# Nanobody design review: a CHRD domain-containing protein from Devosia sp.

Target sequence, possibly one domain of the full protein: MTRTLLAATAVLAFSAVPALAETLKFSADLKGASEVPPTNSAGTGKLEATLDTDSKVFTWTVTYEGLSGDAIGAHFHAGAKGAAGDVVVPIPDPLASPINGNAKLTDDQITQLKGGGWYLNIHTAKFPDGEIRGQVMAAAM

Starting nanobody (VHH), 113 residues: EVQLVESGGGVVQPGGSLRLSCVASRIPFSTNSLAWYRQTPGNQRDWLATINSKGTTNYADSVKGRFTVSRDNAKNTVYLQMNSLRPEDTALYYCRDLYYDYWGQGTLVTVSS

The target site spans strand residues Ile72, Gly73, His75, His77, Pro90 and His123, and loop residues Asp70, Val87, Asp93, Ala125, Lys126, Pro128 and Asp129. All structures and effects on binding described here are computed predictions, not laboratory results.

Every change is in the binder, and each design is compared with the parent sequence, the best so far. Numbering is sequential along each chain, without an antibody scheme.

## 1. Asp101→Leu

Asp101 lies in CDR3 and has no assignable contacts, since the starting nanobody cannot be reliably placed on the target. With leucine, the modelled interface improves. Leu101 rests against the target's His75, Val87 and His123, whose rings and methyl groups probably suit a hydrocarbon better than a carboxylate. This design becomes the parent sequence.

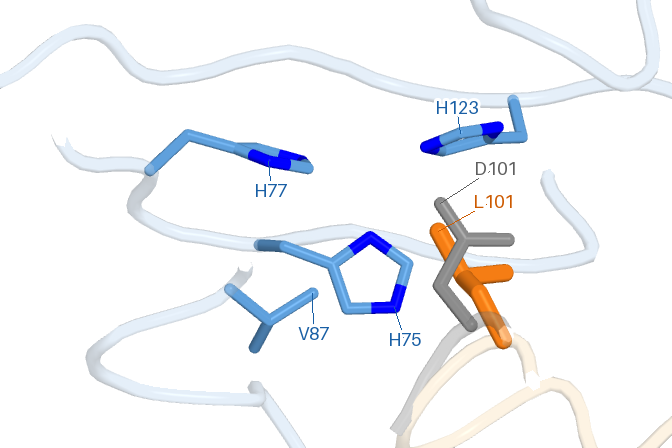
Asp101→Leu near His75, His77, Val87 and His123, with the old side chain gray, the new one orange and target residues blue. The close-ups each come from a single predicted structure, whose polar contacts are dashed; the text goes by what most predictions agree on, which may be fewer bonds.

## 2. Arg96→Lys

Arg96, in CDR3, forms a salt bridge with the target's Asp129 and a hydrogen bond to its Pro128 backbone. The modelled interface deteriorates, leaving no dependable pose. Lysine keeps the charge, so arginine's reach and multiple hydrogen-bond donors probably matter too.

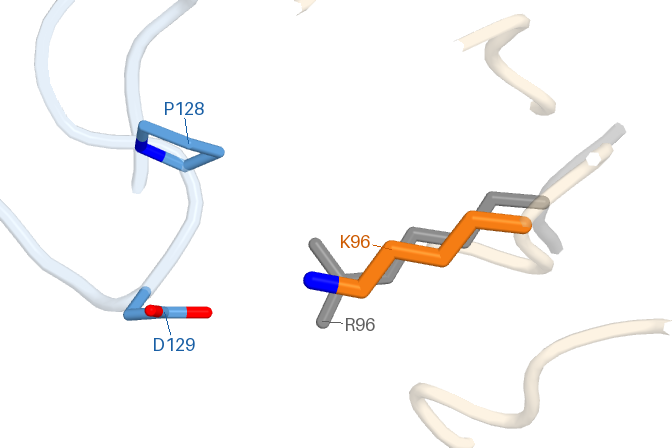
Arg96→Lys beside the target's Pro128 and Asp129.

## 3. Ser33→Asp/Ser53→Thr/Tyr100→Arg

Ser33 (CDR1) and Ser53 (CDR2) both hydrogen-bond to the target's Asp93, while Tyr100 (CDR3) lies against its Pro90. Together the changes make the modelled interface deteriorate sharply, and placement becomes uncertain. Asp33 could repel Asp93, and Arg100 gives up aromatic packing on proline, but neither effect is isolated.

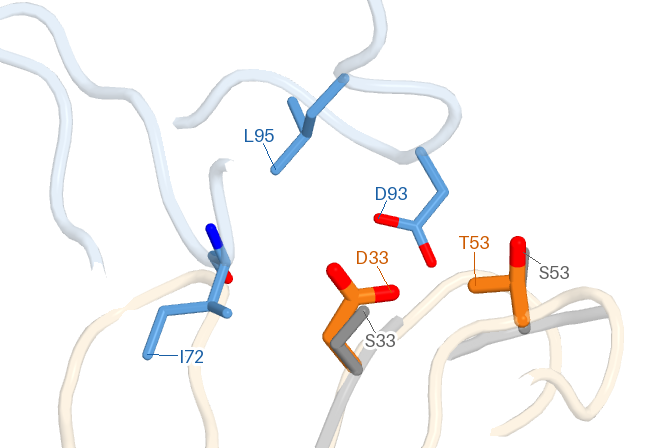
Ser33→Asp/Ser53→Thr laid onto the parent's pose, near target residues Ile72, Asp93 and Leu95.

## 4. Thr31→Glu/Asn58→Glu/Leu98→Ile

Thr31 (CDR1) shares a backbone hydrogen bond with the target's Asp93, and Asn58 (CDR2) grazes its Asp70. Leu98 (CDR3) meets the target's Ile72 and bonds through its backbone to His75. The modelled interface improves, and all three changes carry forward.

Ile98 keeps those contacts and adds the target's His123, while Glu58 settles against its Ala125. The binder's Ser33 now touches Ile72, and its Thr50 engages Ala125. Broader packing may outweigh the like charge that Glu31 brings near Asp93, though no single change can take the credit.

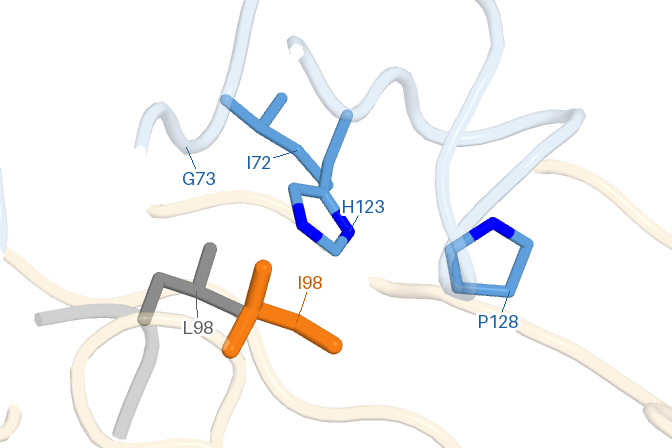
Leu98→Ile among the target's Ile72, Gly73, His123 and Pro128.

## 5. Ser33→Pro

In the new parent, Ser33 sits against the target's Ile72. Proline makes the modelled interface deteriorate. Pro33 only brushes the target's Asp93, and among several rearrangements the binder's framework Tyr37 loses its hydrogen bond to Asp129. The rigid ring may disturb how CDR1 sits.

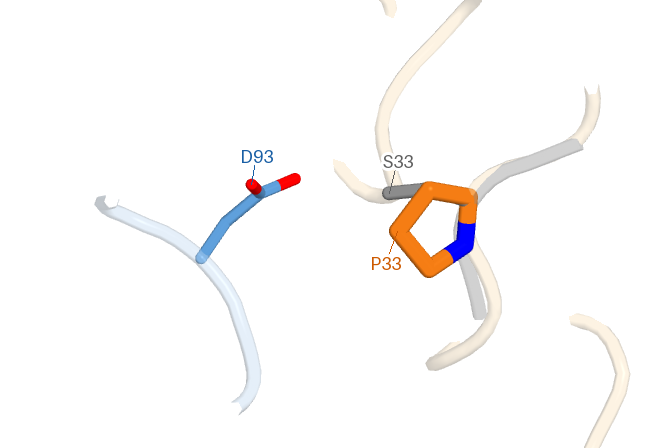
Ser33→Pro near the target's Asp93, with the old binder laid onto the new pose.

## 6. Ser33→Phe

Phenylalanine replaces the same small CDR1 residue touching the target's Ile72. This time the modelled interface deteriorates greatly, with no credible pose. Isoleucine is a plausible partner for an aromatic ring, but there is probably too little room.

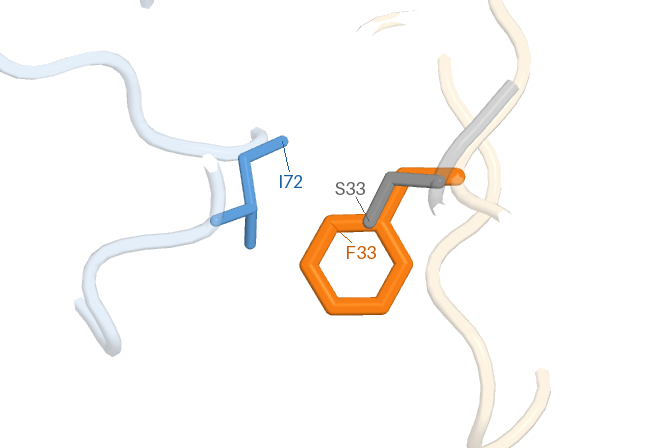
Ser33→Phe next to the target's Ile72.

## 7. Arg96→Ile

Arg96 pairs with the target's Asp129 in the current parent. With isoleucine, the modelled interface deteriorates severely and the binder has no settled placement. A short hydrocarbon cannot supply the charge or hydrogen bonds that the aspartate appears to need.

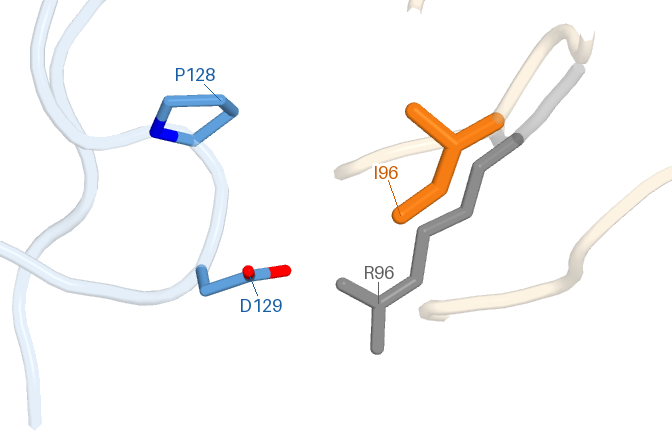
Arg96→Ile opposite the target's Pro128 and Asp129.

## 8. Glu31→Lys/Thr50→Met/Leu101→Asp

Glu31 lies near the target's like-charged Asp93. Thr50 (CDR2) touches its Ala125 and hydrogen-bonds to that residue's backbone, while Leu101 covers its His75, Val87 and His123. The modelled interface deteriorates by a wide margin, and no reliable pose emerges. Any benefit of lysine near Asp93 may be swamped by losing the threonine hydroxyl and the leucine packing.

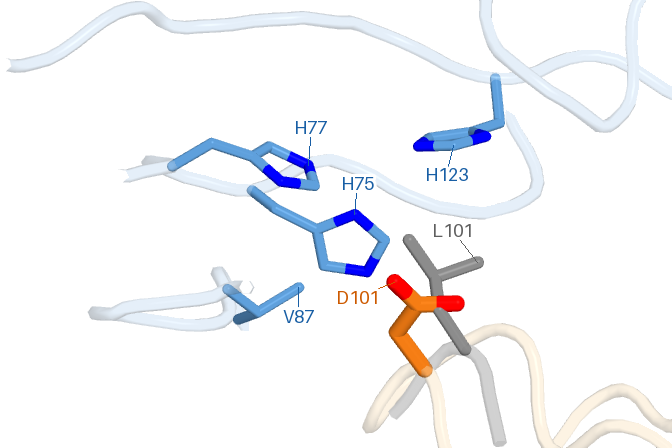
Leu101→Asp facing the target's His75, His77, Val87 and His123.

## 9. Arg96→Pro

Proline takes the place of the CDR3 arginine that bridges to the target's Asp129. A large deterioration of the modelled interface follows, without a trustworthy pose. Like isoleucine, proline cannot form the salt bridge, and it may also strain the backbone.

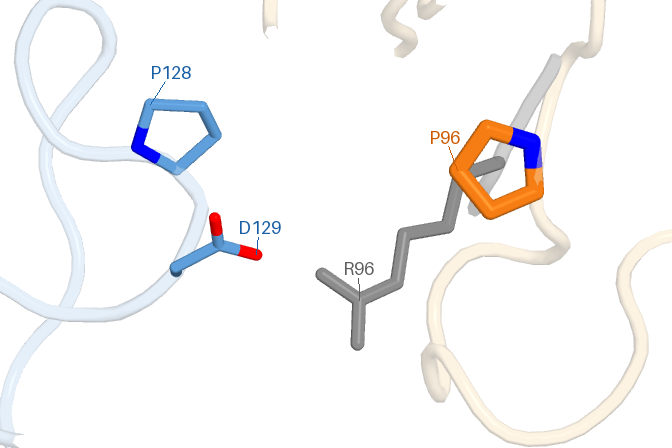
Arg96→Pro laid onto the parent's pose, near the target's Pro128 and Asp129.

## 10. Thr50→Tyr

Thr50 offers the target's Ala125 both packing and a hydrogen bond. On its replacement, the modelled interface deteriorates and the pose becomes doubtful. Tyrosine also has a hydroxyl, but holds it at the end of a large ring, probably too far out to make the same bond.

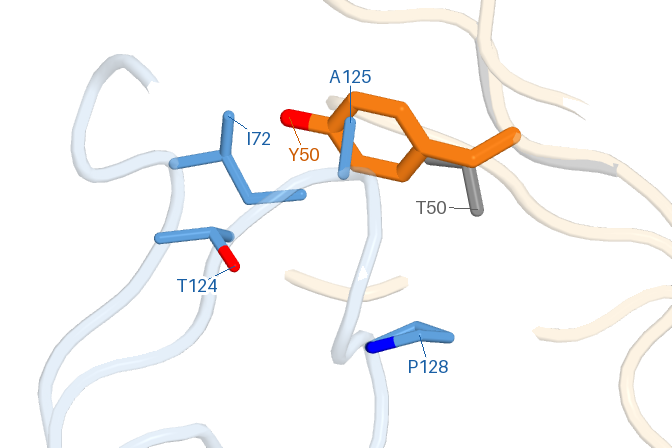
Thr50→Tyr laid onto the parent's pose, near target residues Ile72, Thr124, Ala125 and Pro128.

## 11. Asn52→Asp/Glu58→Thr/Tyr99→His

In CDR2, Asn52 skims the target's Ile72 and Glu58 contacts its Ala125. Tyr99 (CDR3) leans on the target's Pro90 and Pro92 and makes a backbone hydrogen bond to His75. The modelled interface deteriorates heavily, and the binder cannot be placed with confidence. An added negative charge near this acidic site or reduced packing could be responsible, but the causes are inseparable here.

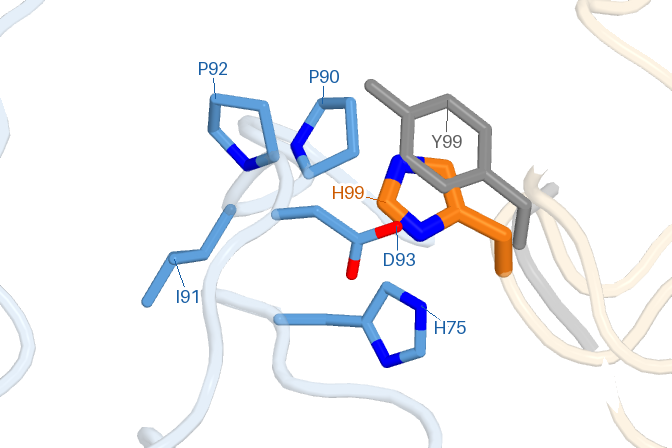
Tyr99→His near the target's His75, Pro90, Ile91, Pro92 and Asp93.

## 12. Tyr99→Lys

This change alters only Tyr99, with its contacts to the target's Pro90, Pro92 and His75. The modelled interface improves greatly. Lys99 keeps the backbone bond to His75 and trades the proline packing for a salt bridge with the target's Asp93. A long, positive side chain appears to make better use of this spot than an aromatic ring. Lys99 joins the parent sequence.

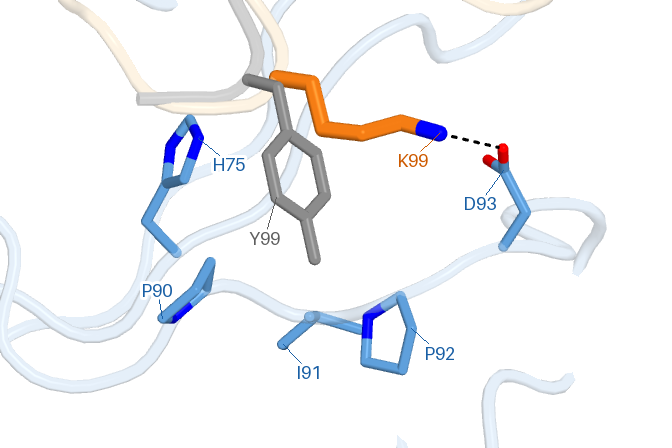
Tyr99→Lys near the target's His75, Pro90, Ile91, Pro92 and Asp93.

## 13. Ser33→Arg

Ser33, still touching the target's Ile72, becomes long and positively charged. The modelled interface deteriorates markedly. Arg33 packs against Ile72, hydrogen-bonds to its backbone and pairs with the target's Asp93. However, the pose shifts and the binder's Tyr37 loses hold of Asp129. Accommodating the larger residue seems to cost more than its new contacts provide.

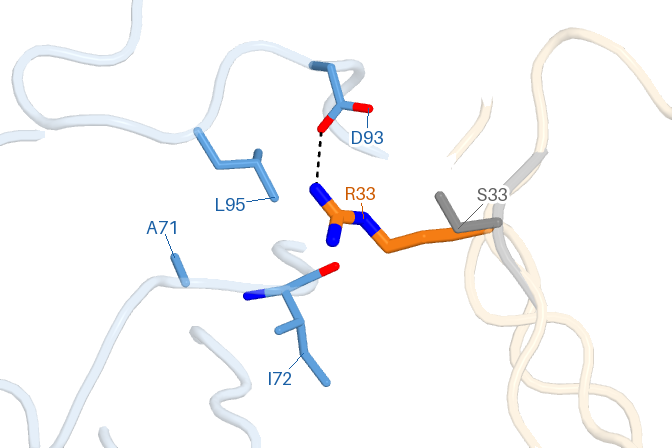
Ser33→Arg near the target's Ala71, Ile72, Asp93 and Leu95, with the old binder laid onto the new pose.

## 14. Thr50→Pro

Thr50 again starts out resting on the target's Ala125 and bonded to its backbone. With proline, the modelled interface deteriorates steeply. Pro50 touches both Ala125 and Pro128 of the target but makes no hydrogen bond. As with tyrosine, losing a well-placed hydroxyl is a likely cause, perhaps compounded by backbone strain.

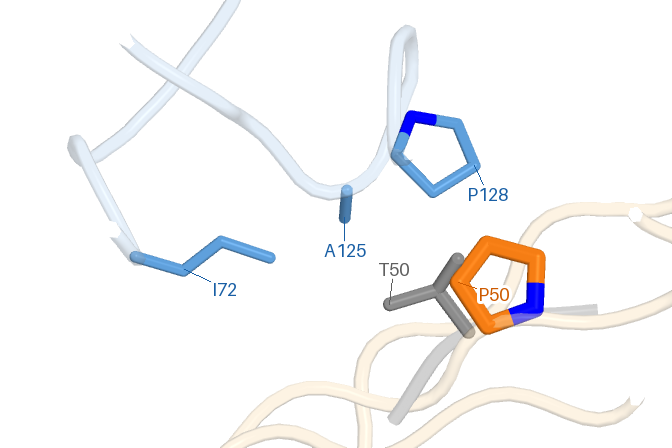
Thr50→Pro among the target's Ile72, Ala125 and Pro128.

## 15. Ala35→Tyr

Ala35, in CDR1, makes only light contact with the target's Pro128. Enlarging it causes the modelled interface to deteriorate badly, with no convincing pose. Light contact need not mean spare room, and tyrosine probably crowds the target's loop.

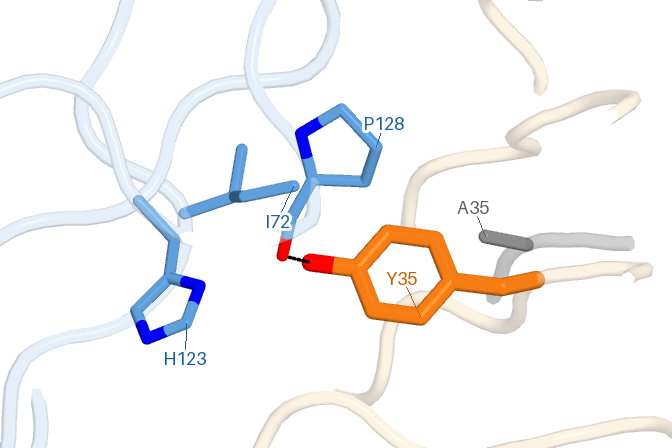
Ala35→Tyr near the target's Ile72, His123 and Pro128.

## 16. Arg96→Tyr

An aromatic residue replaces the arginine paired with the target's Asp129. The modelled interface deteriorates strongly, and placement is unresolved. Lysine, isoleucine, proline and tyrosine all fare worse than arginine, suggesting that this position needs its shape and charge together.

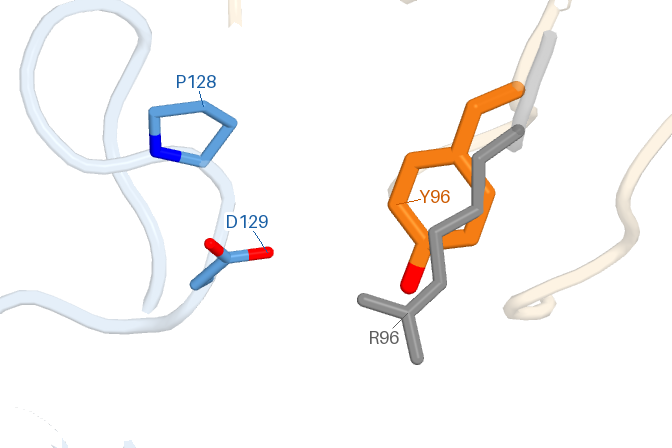
Arg96→Tyr beside the target's Pro128 and Asp129.

## 17. Leu34→Phe

Leu34, in CDR1, has no consistent contact with the target. With phenylalanine, the modelled interface improves, and the change is kept. Phe34 makes no lasting contact either, although the binder's Glu31 no longer sits close to the target's Asp93. The contacts do not settle the cause, but altered packing inside the nanobody may reposition CDR1.

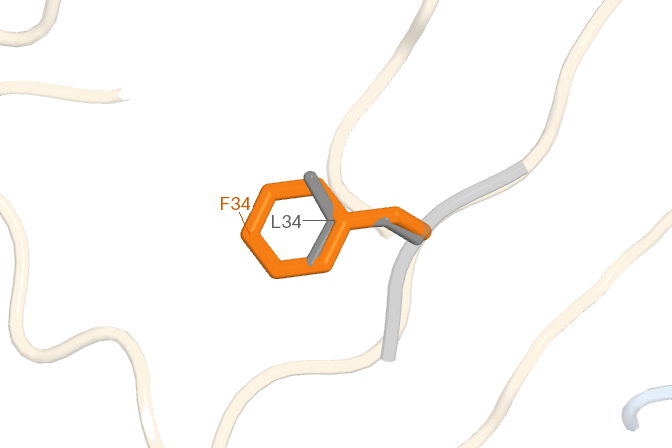
Leu34→Phe, with no target residue close enough to be drawn.

## 18. Glu58→Asn/Ile98→Leu/Leu101→Asp

These changes restore three starting residues. In the parent, Glu58 touches the target's Ala125 and Lys126, Ile98 engages its Ile72, His123 and His75, and Leu101 covers His75, Val87 and His123. The modelled interface deteriorates substantially.

Asn58 retains only Lys126, and Asp101 only Val87. Leu98 touches Ile72 and Pro128 but loses both histidines. The binder's Ala35 also leaves Pro128, and its Glu31 returns toward Asp93. Lost histidine contacts are a plausible cause, though only position 101 has been tested alone.

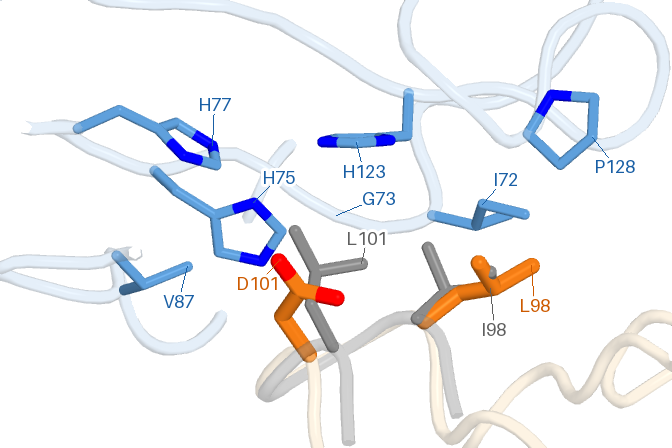
Ile98→Leu/Leu101→Asp near the target's Ile72, His75, Val87, His123 and Pro128.

## The resulting design

Design 17 is the best overall, carrying Thr31→Glu/Leu34→Phe/Asn58→Glu/Leu98→Ile/Tyr99→Lys/Asp101→Leu. Its modelled interface improves greatly on the start and is confidently predicted.

Final sequence: EVQLVESGGGVVQPGGSLRLSCVASRIPFSENSFAWYRQTPGNQRDWLATINSKGTTEYADSVKGRFTVSRDNAKNTVYLQMNSLRPEDTALYYCRDIKYLYWGQGTLVTVSS

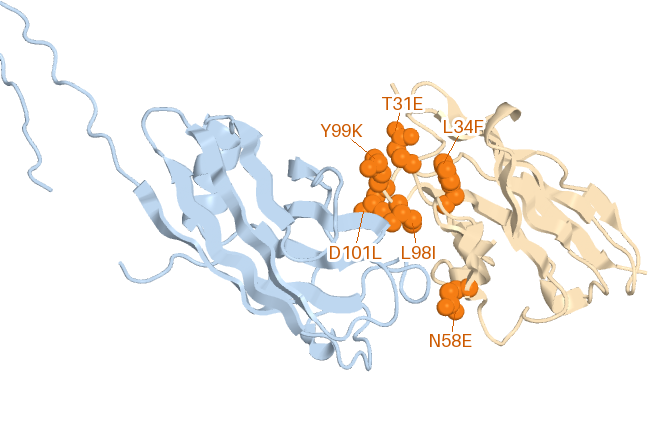
The final complex, with the target pale blue, the binder pale orange and side chains that differ from the start as orange spheres.

## What this target wants from a binder

The predictions favor a CDR3 that combines nonpolar packing with a well-placed positive charge. Leu101 covers the target's His75, Val87 and His123, Ile98 meets its Ile72 and His123, and Tyr100 lies on its Pro90. The backbones of binder residues 98 and 99 bond to His75, while Lys99 reaches Asp93. Leu101 and Lys99 have the most direct support, each having been introduced alone.

Outside CDR3, the predictions favor small residues at binder positions 33 and 35, against the target's Ile72 and Pro128, and threonine at 50 to bond to the Ala125 backbone. Phenylalanine is preferred at 34, apparently indirectly. The binder's Lys54 pairs with the target's Asp70, and Glu58 rests on Ala125 and Lys126. In the framework, Tyr37 bonds to the target's Asp129, and Trp47 covers its Lys126 and Pro128. Arginine is favored at binder position 96, although its earlier salt bridge to Asp129 is not among the final design's contacts.

The predictions argue against replacing Arg96, adding bulk at 33, 35 or 50, placing proline at 33 or 50, and putting aspartate at 101. They also disfavor gaining local contacts at the expense of the overall pose.